Reviewing a minibinder against bacterial archease

A histidine projects from a beta strand of archease, the bacterial target here, with glutamates and small hydrophobic side chains nearby. An 83-residue minibinder lays two helices across this sheet. Nothing has been assayed, so every structure and every effect on binding is a computed prediction.

Target sequence: MPFEYFEVTAEVGIRAWGSTLSEAFAEAARALFELMVDTRSVRPQKTLSLELSAESLEVLVADWLNRLILERDRTGCVFSEFHVAVTPHKQGFTLIGEICGEPLDRARHDPRIDVKAVTYNHLRVLQQPDRVQVECVLDI

Starting binder: GKERRVAIIDYAARMAGLKDRLAEKHKDDPEKQEIILEYQEKTYDLAADSVAADDGSNDEDDIQAIKRQMDELYEELLRRLEQ

The histidine is target H83, met by V6, I9 and D10 of the binder's first helix. On the same helix, K2 and R5 pair with target E81 and E98. The second helix faces target P88, H89 and I96. Each round mutates the incumbent, the best design so far, and all mutations are in the binder.

Round 1 makes R5->G and D10->S in the first helix. R5 forms a salt bridge with target E98 and hydrogen bonds to T47 and S49, while D10 hydrogen bonds to target H83. The pair leaves a much weaker predicted binder, with no reliable docked structure. Shortening both side chains probably removes polar anchors, and glycine may also loosen the helix.

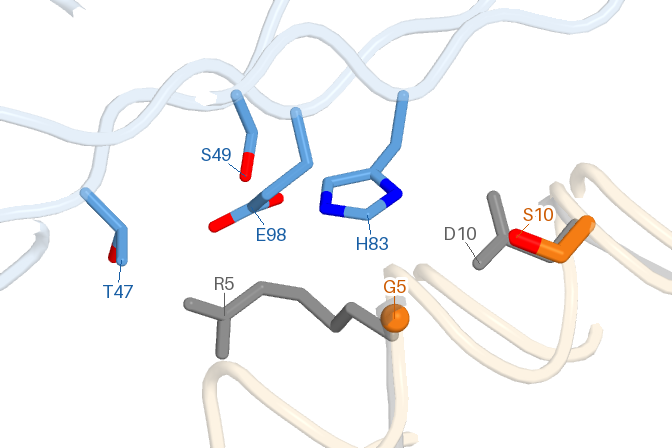
R5->G and D10->S laid onto the earlier pose, with old side chains gray, new ones orange, and target T47, S49, H83 and E98 blue. Here and below, any dashes link polar atoms that lie close in one sampled model; some don't hold up in repeat predictions, and the text doesn't count them.

Round 2 tries A13->V in the first helix and Q40->L in the second, where the original residues rest on target A85 and P88 respectively. Relative to the incumbent, this makes a far poorer binder in the model. The variant cannot be placed with confidence. Branched valine may crowd a spot that fits alanine, though the leucine could also be responsible.

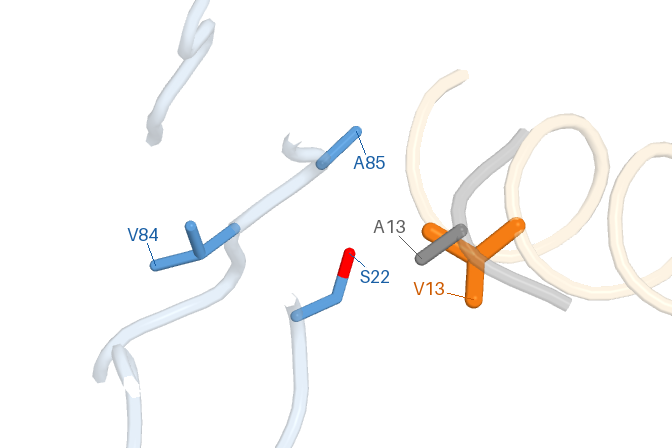
A13->V beside target S22, V84 and A85.

Round 3 combines R5->Y with V6->M. Both original residues lie against target E98, and V6 also meets target H83. Predicted binding deteriorates sharply, and no dependable pose emerges. Tyrosine cannot replace arginine's charge opposite the glutamate, a plausible cost, and the longer methionine may fit badly too.

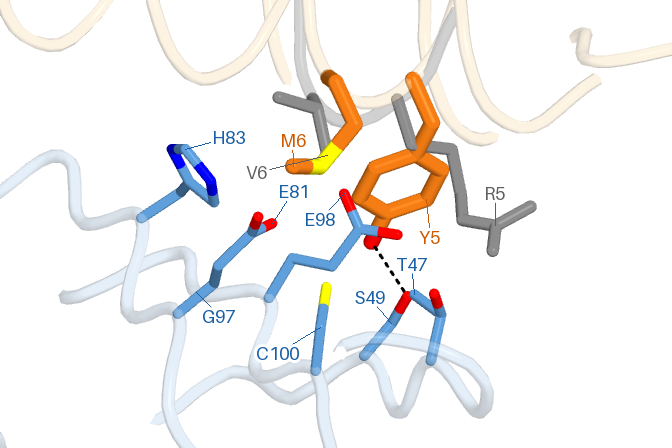
R5->Y and V6->M with target T47, S49, H83 and E98.

Round 4 introduces M15->L in the first helix and A47->F in the second. M15 has no stable target contact, and A47 grazes target I96. Set against the incumbent, the variant shows superior predicted binding, and both mutations are carried forward. F47 covers target A85 and I96, and binder R21 gains a salt bridge to target D130. Binder R5 loses its hydrogen bond to target T47, while binder E41 and Y44 stop packing against target H89 and T87. Hydrophobic burial, a shift in seating or leucine's effect on the fold could each contribute.

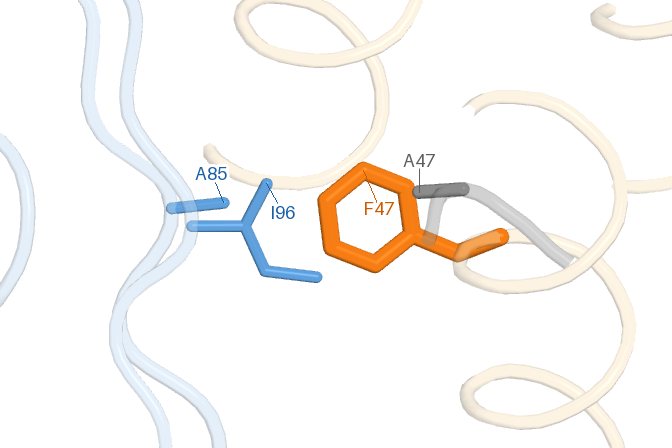
A47->F facing target A85 and I96.

Round 5 pairs D10->Y with Y44->M. D10 hydrogen bonds to target H83, and Y44, on the second helix, lies against target H89 and T94. These mutations are predicted to leave the binder much weaker. With no trustworthy pose to inspect, one guess is that tyrosine is too bulky beside H83, but the loss of the ring at 44 is not tested separately.

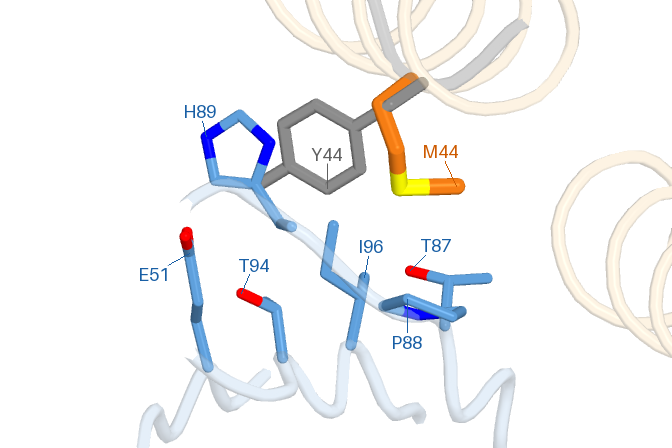
Y44->M laid onto the earlier pose, near target T87, H89, T94 and I96.

Round 6 makes K2->R and A52->P. K2 pairs with target E81 and rests on T47 and C100, while A52, in the second helix, has no lasting target contact. The computed result is a far poorer binder than the incumbent. R2 keeps target T47 and bonds to the backbone of P44, but loses E81 and C100. Proline makes no target contact, yet it is the likelier culprit because it interrupts a helix's backbone hydrogen bonding.

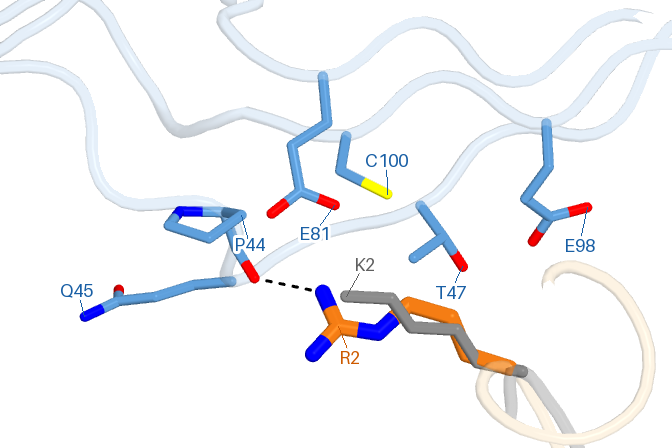
K2->R among target P44, T47, E81 and C100.

Round 7 applies D20->G and R21->V farther along the first helix. D20 brushes target L21, and R21 holds the salt bridge to target D130. Modelled binding deteriorates greatly. Neither replacement engages the target, so the lost charge pair and a more flexible helix are both reasonable explanations.

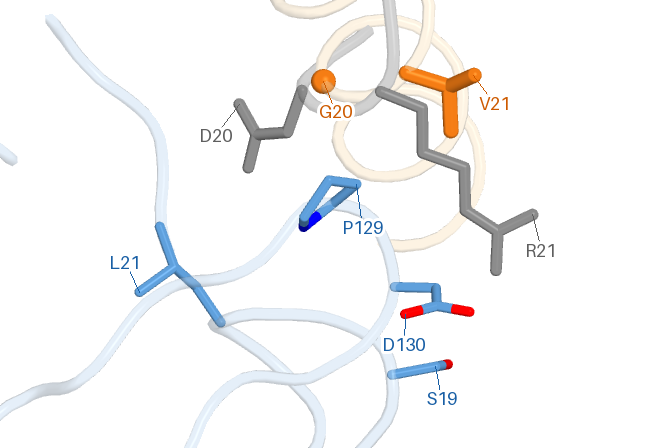
D20->G and R21->V near target L21, P129 and D130.

Round 8 tests E41->T and F47->L in the second helix. E41 lightly touches target H89 and K90, and F47 spans target A85 and I96. Compared with the incumbent, the variant's predicted binding is inferior. T41 has no steady partner and L47 reaches only I96, although binder R5 and Y44 regain contacts with target T47 and I96. Reduced contact at either mutated position might account for the decline.

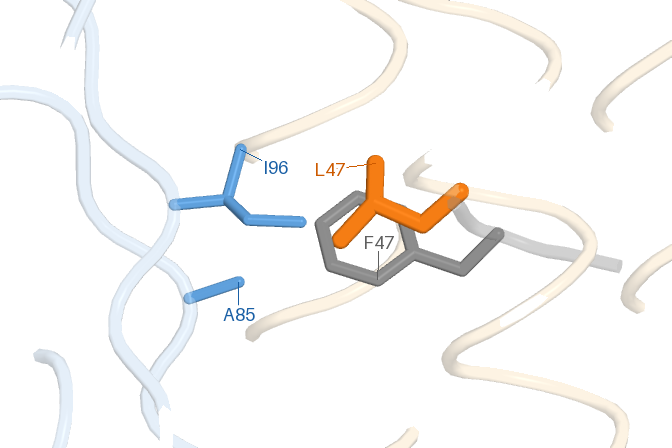
F47->L facing target A85 and I96.

Round 9 joins K2->R to E41->D, changing the lysine paired with target E81 and the glutamate skimming target H89 and K90. This leaves an equally good binder, near enough, in the prediction, and the incumbent stays. R2 keeps the lysine's contacts and adds a hydrogen bond to the backbone of target P44, while D41 falls out of contact. Arginine appears acceptable here, which strengthens the case against proline in round 6.

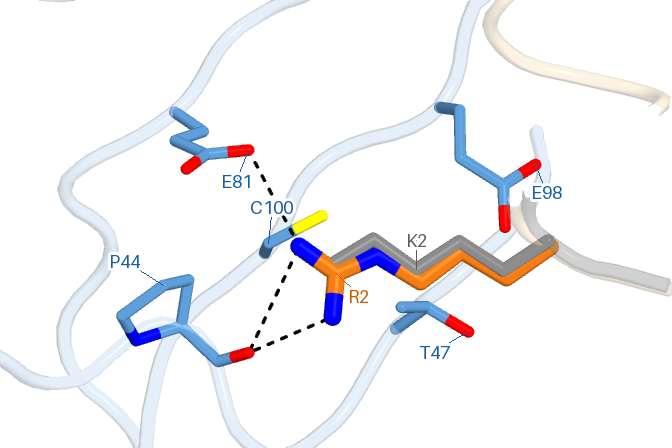
K2->R with target P44, T47, E81 and C100.

Round 10 makes G17->Y and F47->L. G17, in the first helix, just reaches target T20, and F47 sits on target A85 and I96. Relative to the incumbent, the pair is expected to make a far poorer binder. No convincing complex forms in the model. A large ring replacing glycine may obstruct docking, but its effect cannot be separated from the leucine's.

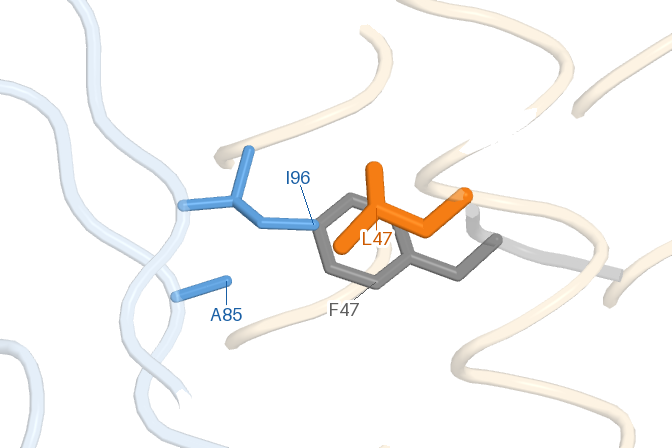
F47->L beside target A85 and I96.

Round 11 couples K2->R with K19->Q. K2 contacts target T47, E81 and C100, and K19, also in the first helix, grazes target P88. Predicted binding improves, and this variant becomes the incumbent. R2 keeps the same partners, Q19 has no stable contact, and binder Y44 gains packing against target I96. The contacts explain little, though the contrast with round 9 suggests that glutamine at 19, or keeping E41 alongside R2, helps.

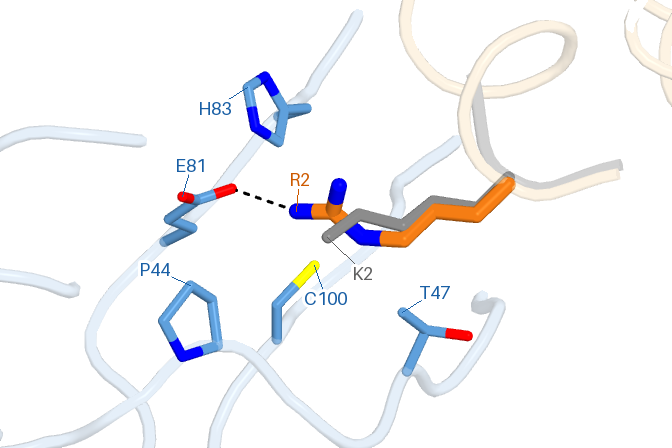
K2->R near target T47, E81, H83 and C100.

Round 12 tries E41->H and D45->Q. In the incumbent, E41 hydrogen bonds to the backbone of target K90, and D45 brushes target H89. Set against that design, the variant has inferior computed binding. H41 leans on H89 without the backbone bond, and Q45 loses touch, while binder R2 gains a bond to the backbone of target P44. The target's histidine and lysine loop may prefer acidic neighbours.

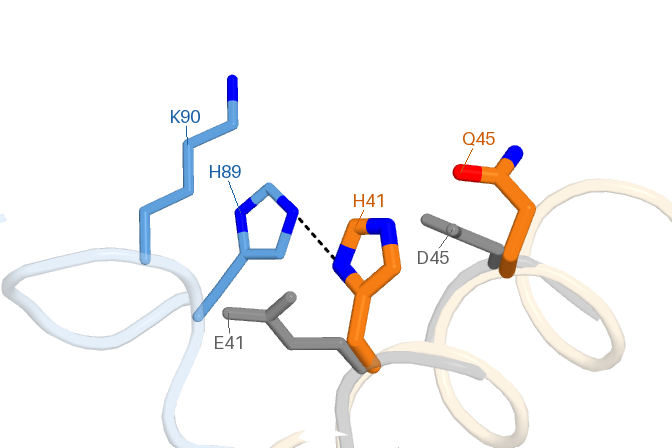
E41->H and D45->Q opposite target H89 and K90.

Round 13 combines D20->T with F47->I. D20 lightly contacts target L21 and P88, and F47 covers target A85 and I96. The mutations leave a weaker predicted binder. T20 makes no steady contact and I47 keeps only I96, though binder R2 again bonds to target P44. Both new residues branch close to the backbone, which helices tend to disfavor, so the cost may lie partly in the fold.

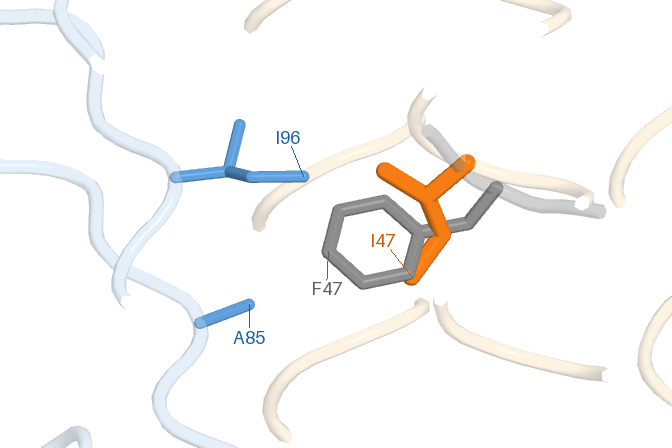
F47->I facing target A85 and I96.

Round 14 makes R5->Y and G17->K. R5 bonds to target T47 and pairs with E98, while G17 skims target T20. In the model, this makes a far poorer binder than the incumbent, and its placement is uncertain. Every replacement of R5 has now ended this way, which implicates the arginine, although each came with another mutation.

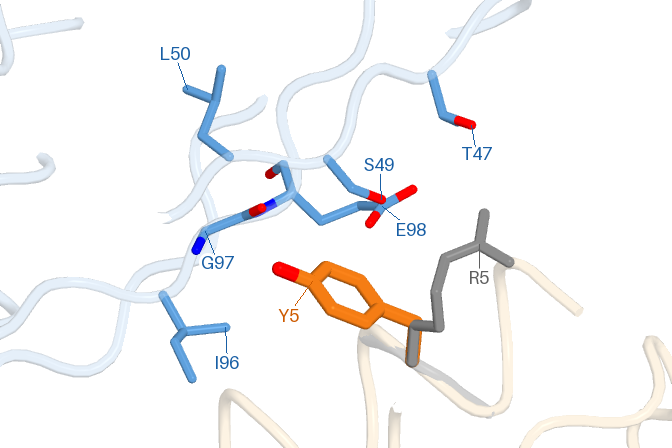
R5->Y laid onto the earlier pose, near target T47, S49 and E98.

Round 15 introduces L18->E and F47->A. L18, in the first helix, has no regular target contact, and F47 rests on target A85 and I96. Predicted binding improves, and both mutations pass into the incumbent. E18 stays off the target and A47 only grazes I96, but binder L37 now packs against target P88, binder D45 bonds to target H89, and binder V51 meets target I96. The second helix may settle more evenly, through either mutation. Phenylalanine is evidently dispensable in this setting, so rounds 8 and 13 do not show a simple need for bulk at 47.

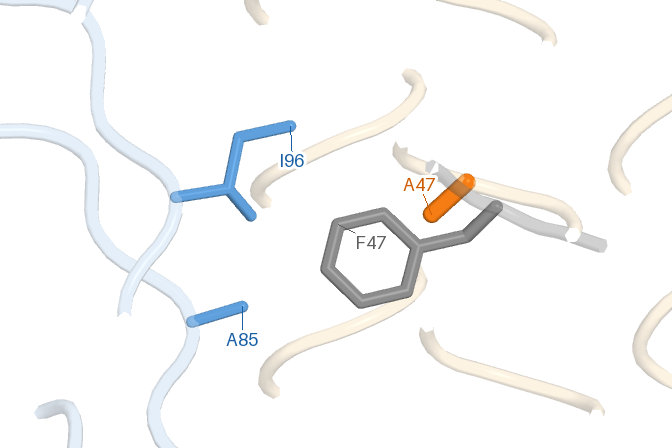
F47->A beside target A85 and I96.

Round 16 tests G17->H and Y44->L. G17 is in marginal contact with target T20, and Y44 lies across target T87, H89, T94, L95 and I96. The variant's predicted binding is practically indistinguishable from that of the incumbent, which is retained. H17 packs against T20, L44 keeps all those partners but L95, and binder V51 loses target I96. Leucine seems able to do much of the ring's work, unless a gain at 17 masks a loss.

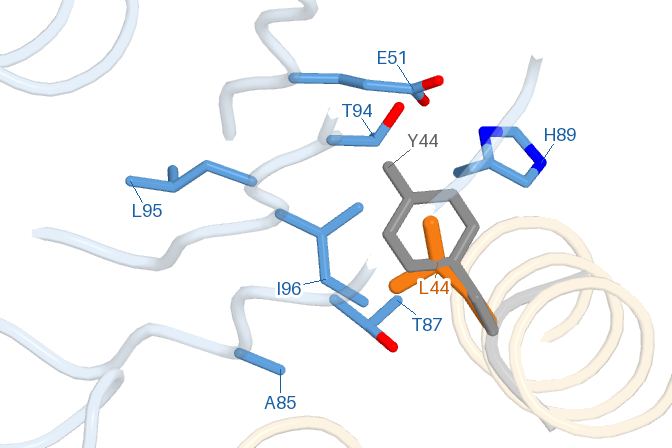
Y44->L among target T87, H89, T94, L95 and I96.

Round 17 pairs D10->E with A48->R. D10 bonds to target H83, and A48, in the second helix, brushes target E51 and I96. The pair leaves a binder predicted to be about as good, and it is not adopted. E10 preserves the hydrogen bond and packing at H83, suggesting that either acid serves. R48 lies against target E51 without forming a salt bridge.

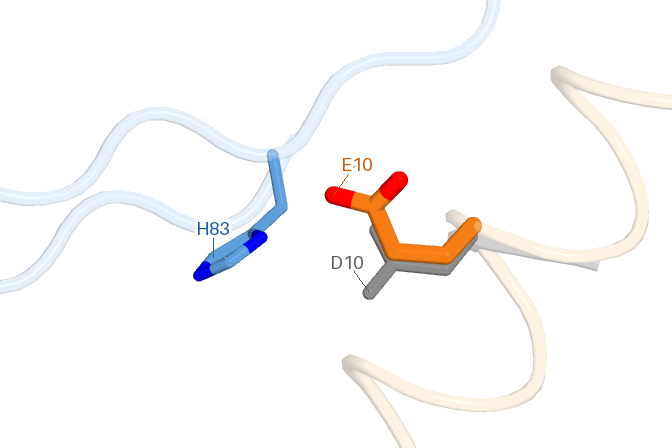
D10->E next to target H83.

Round 18 applies Q19->M and D20->T. Q19 makes glancing contact with target T87, as D20 does with target L21 and P88. Relative to the incumbent, the result is a poorer predicted binder. Neither new residue holds a target contact. Such light contacts are a thin explanation, but every variant that replaces D20 has fared worse.

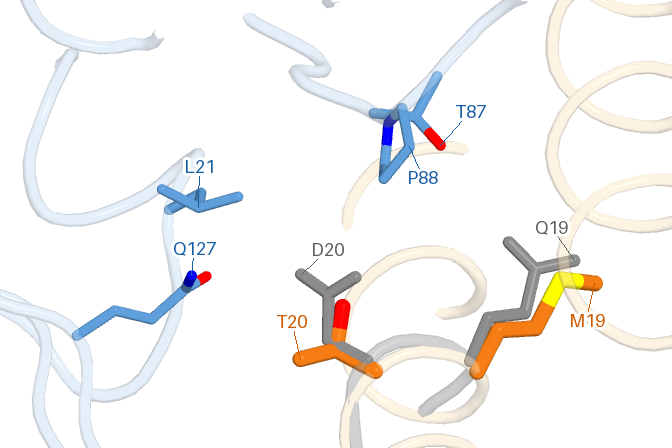
Q19->M and D20->T near target L21, T87 and P88.

Round 19 makes A16->Q and E41->N. A16, in the first helix, grazes target V86 and T87, while E41 rests on target H89 and bonds to the K90 backbone. Computed binding deteriorates. Yet N41 keeps both contacts, and Q16 packs against V86 and T87 and hydrogen bonds to target S22 and the V86 backbone. The contacts do not explain the result, though lost charge or the cost of burying a polar amide might.

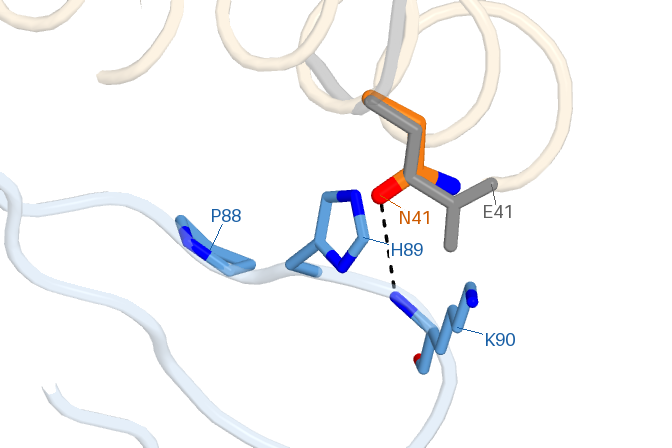
E41->N beside target P88, H89 and K90.

The best design overall comes from round 15 and carries K2->R, M15->L, L18->E and K19->Q, with position 47 back at alanine. It is predicted to bind far better than the start, and its modelled interface is confident.

Final binder: GRERRVAIIDYAARLAGEQDRLAEKHKDDPEKQEIILEYQEKTYDLAADSVAADDGSNDEDDIQAIKRQMDELYEELLRRLEQ

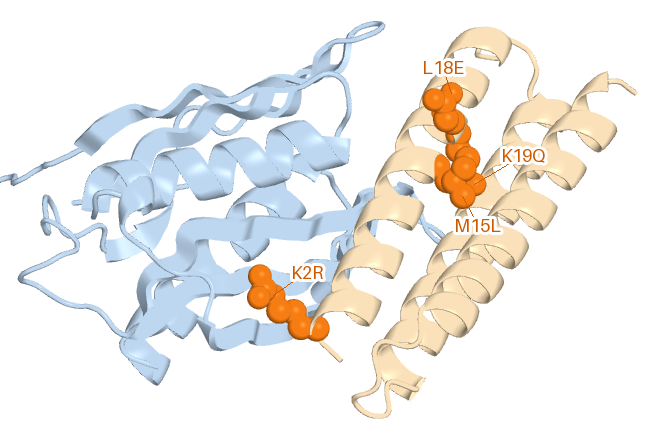
The final complex, with the target pale blue, the binder pale orange, and side chains that differ from the start as orange spheres.

The predictions favor a first helix that offers positive charge to the target's glutamates, with arginine or lysine at 2 for E81 and arginine at 5 for E98 and the hydroxyls of T47 and S49. Target H83 suits an acid at binder position 10, beside the hydrophobic V6 and I9, though I9 was never varied. Farther along, the favored binder keeps a small A13 over target A85, retains A16 and D20, and presents R21 to target D130. Binder L15, E18 and Q19 accompany the gains with little or no target contact, so positions outside the interface deserve attention too.

On the second helix, the predictions favor L37 and Q40 against target P88, acids at 41 and 45 beside target H89 and K90, and tyrosine or perhaps leucine at 44. Binder A47 and V51 complete the face over target I96. The computed results argue against replacing R5, putting proline in a helix, placing leucine or isoleucine at 47, or assuming that extra contacts will improve predicted binding. Since all mutations came in pairs, each preference for a single position remains an inference.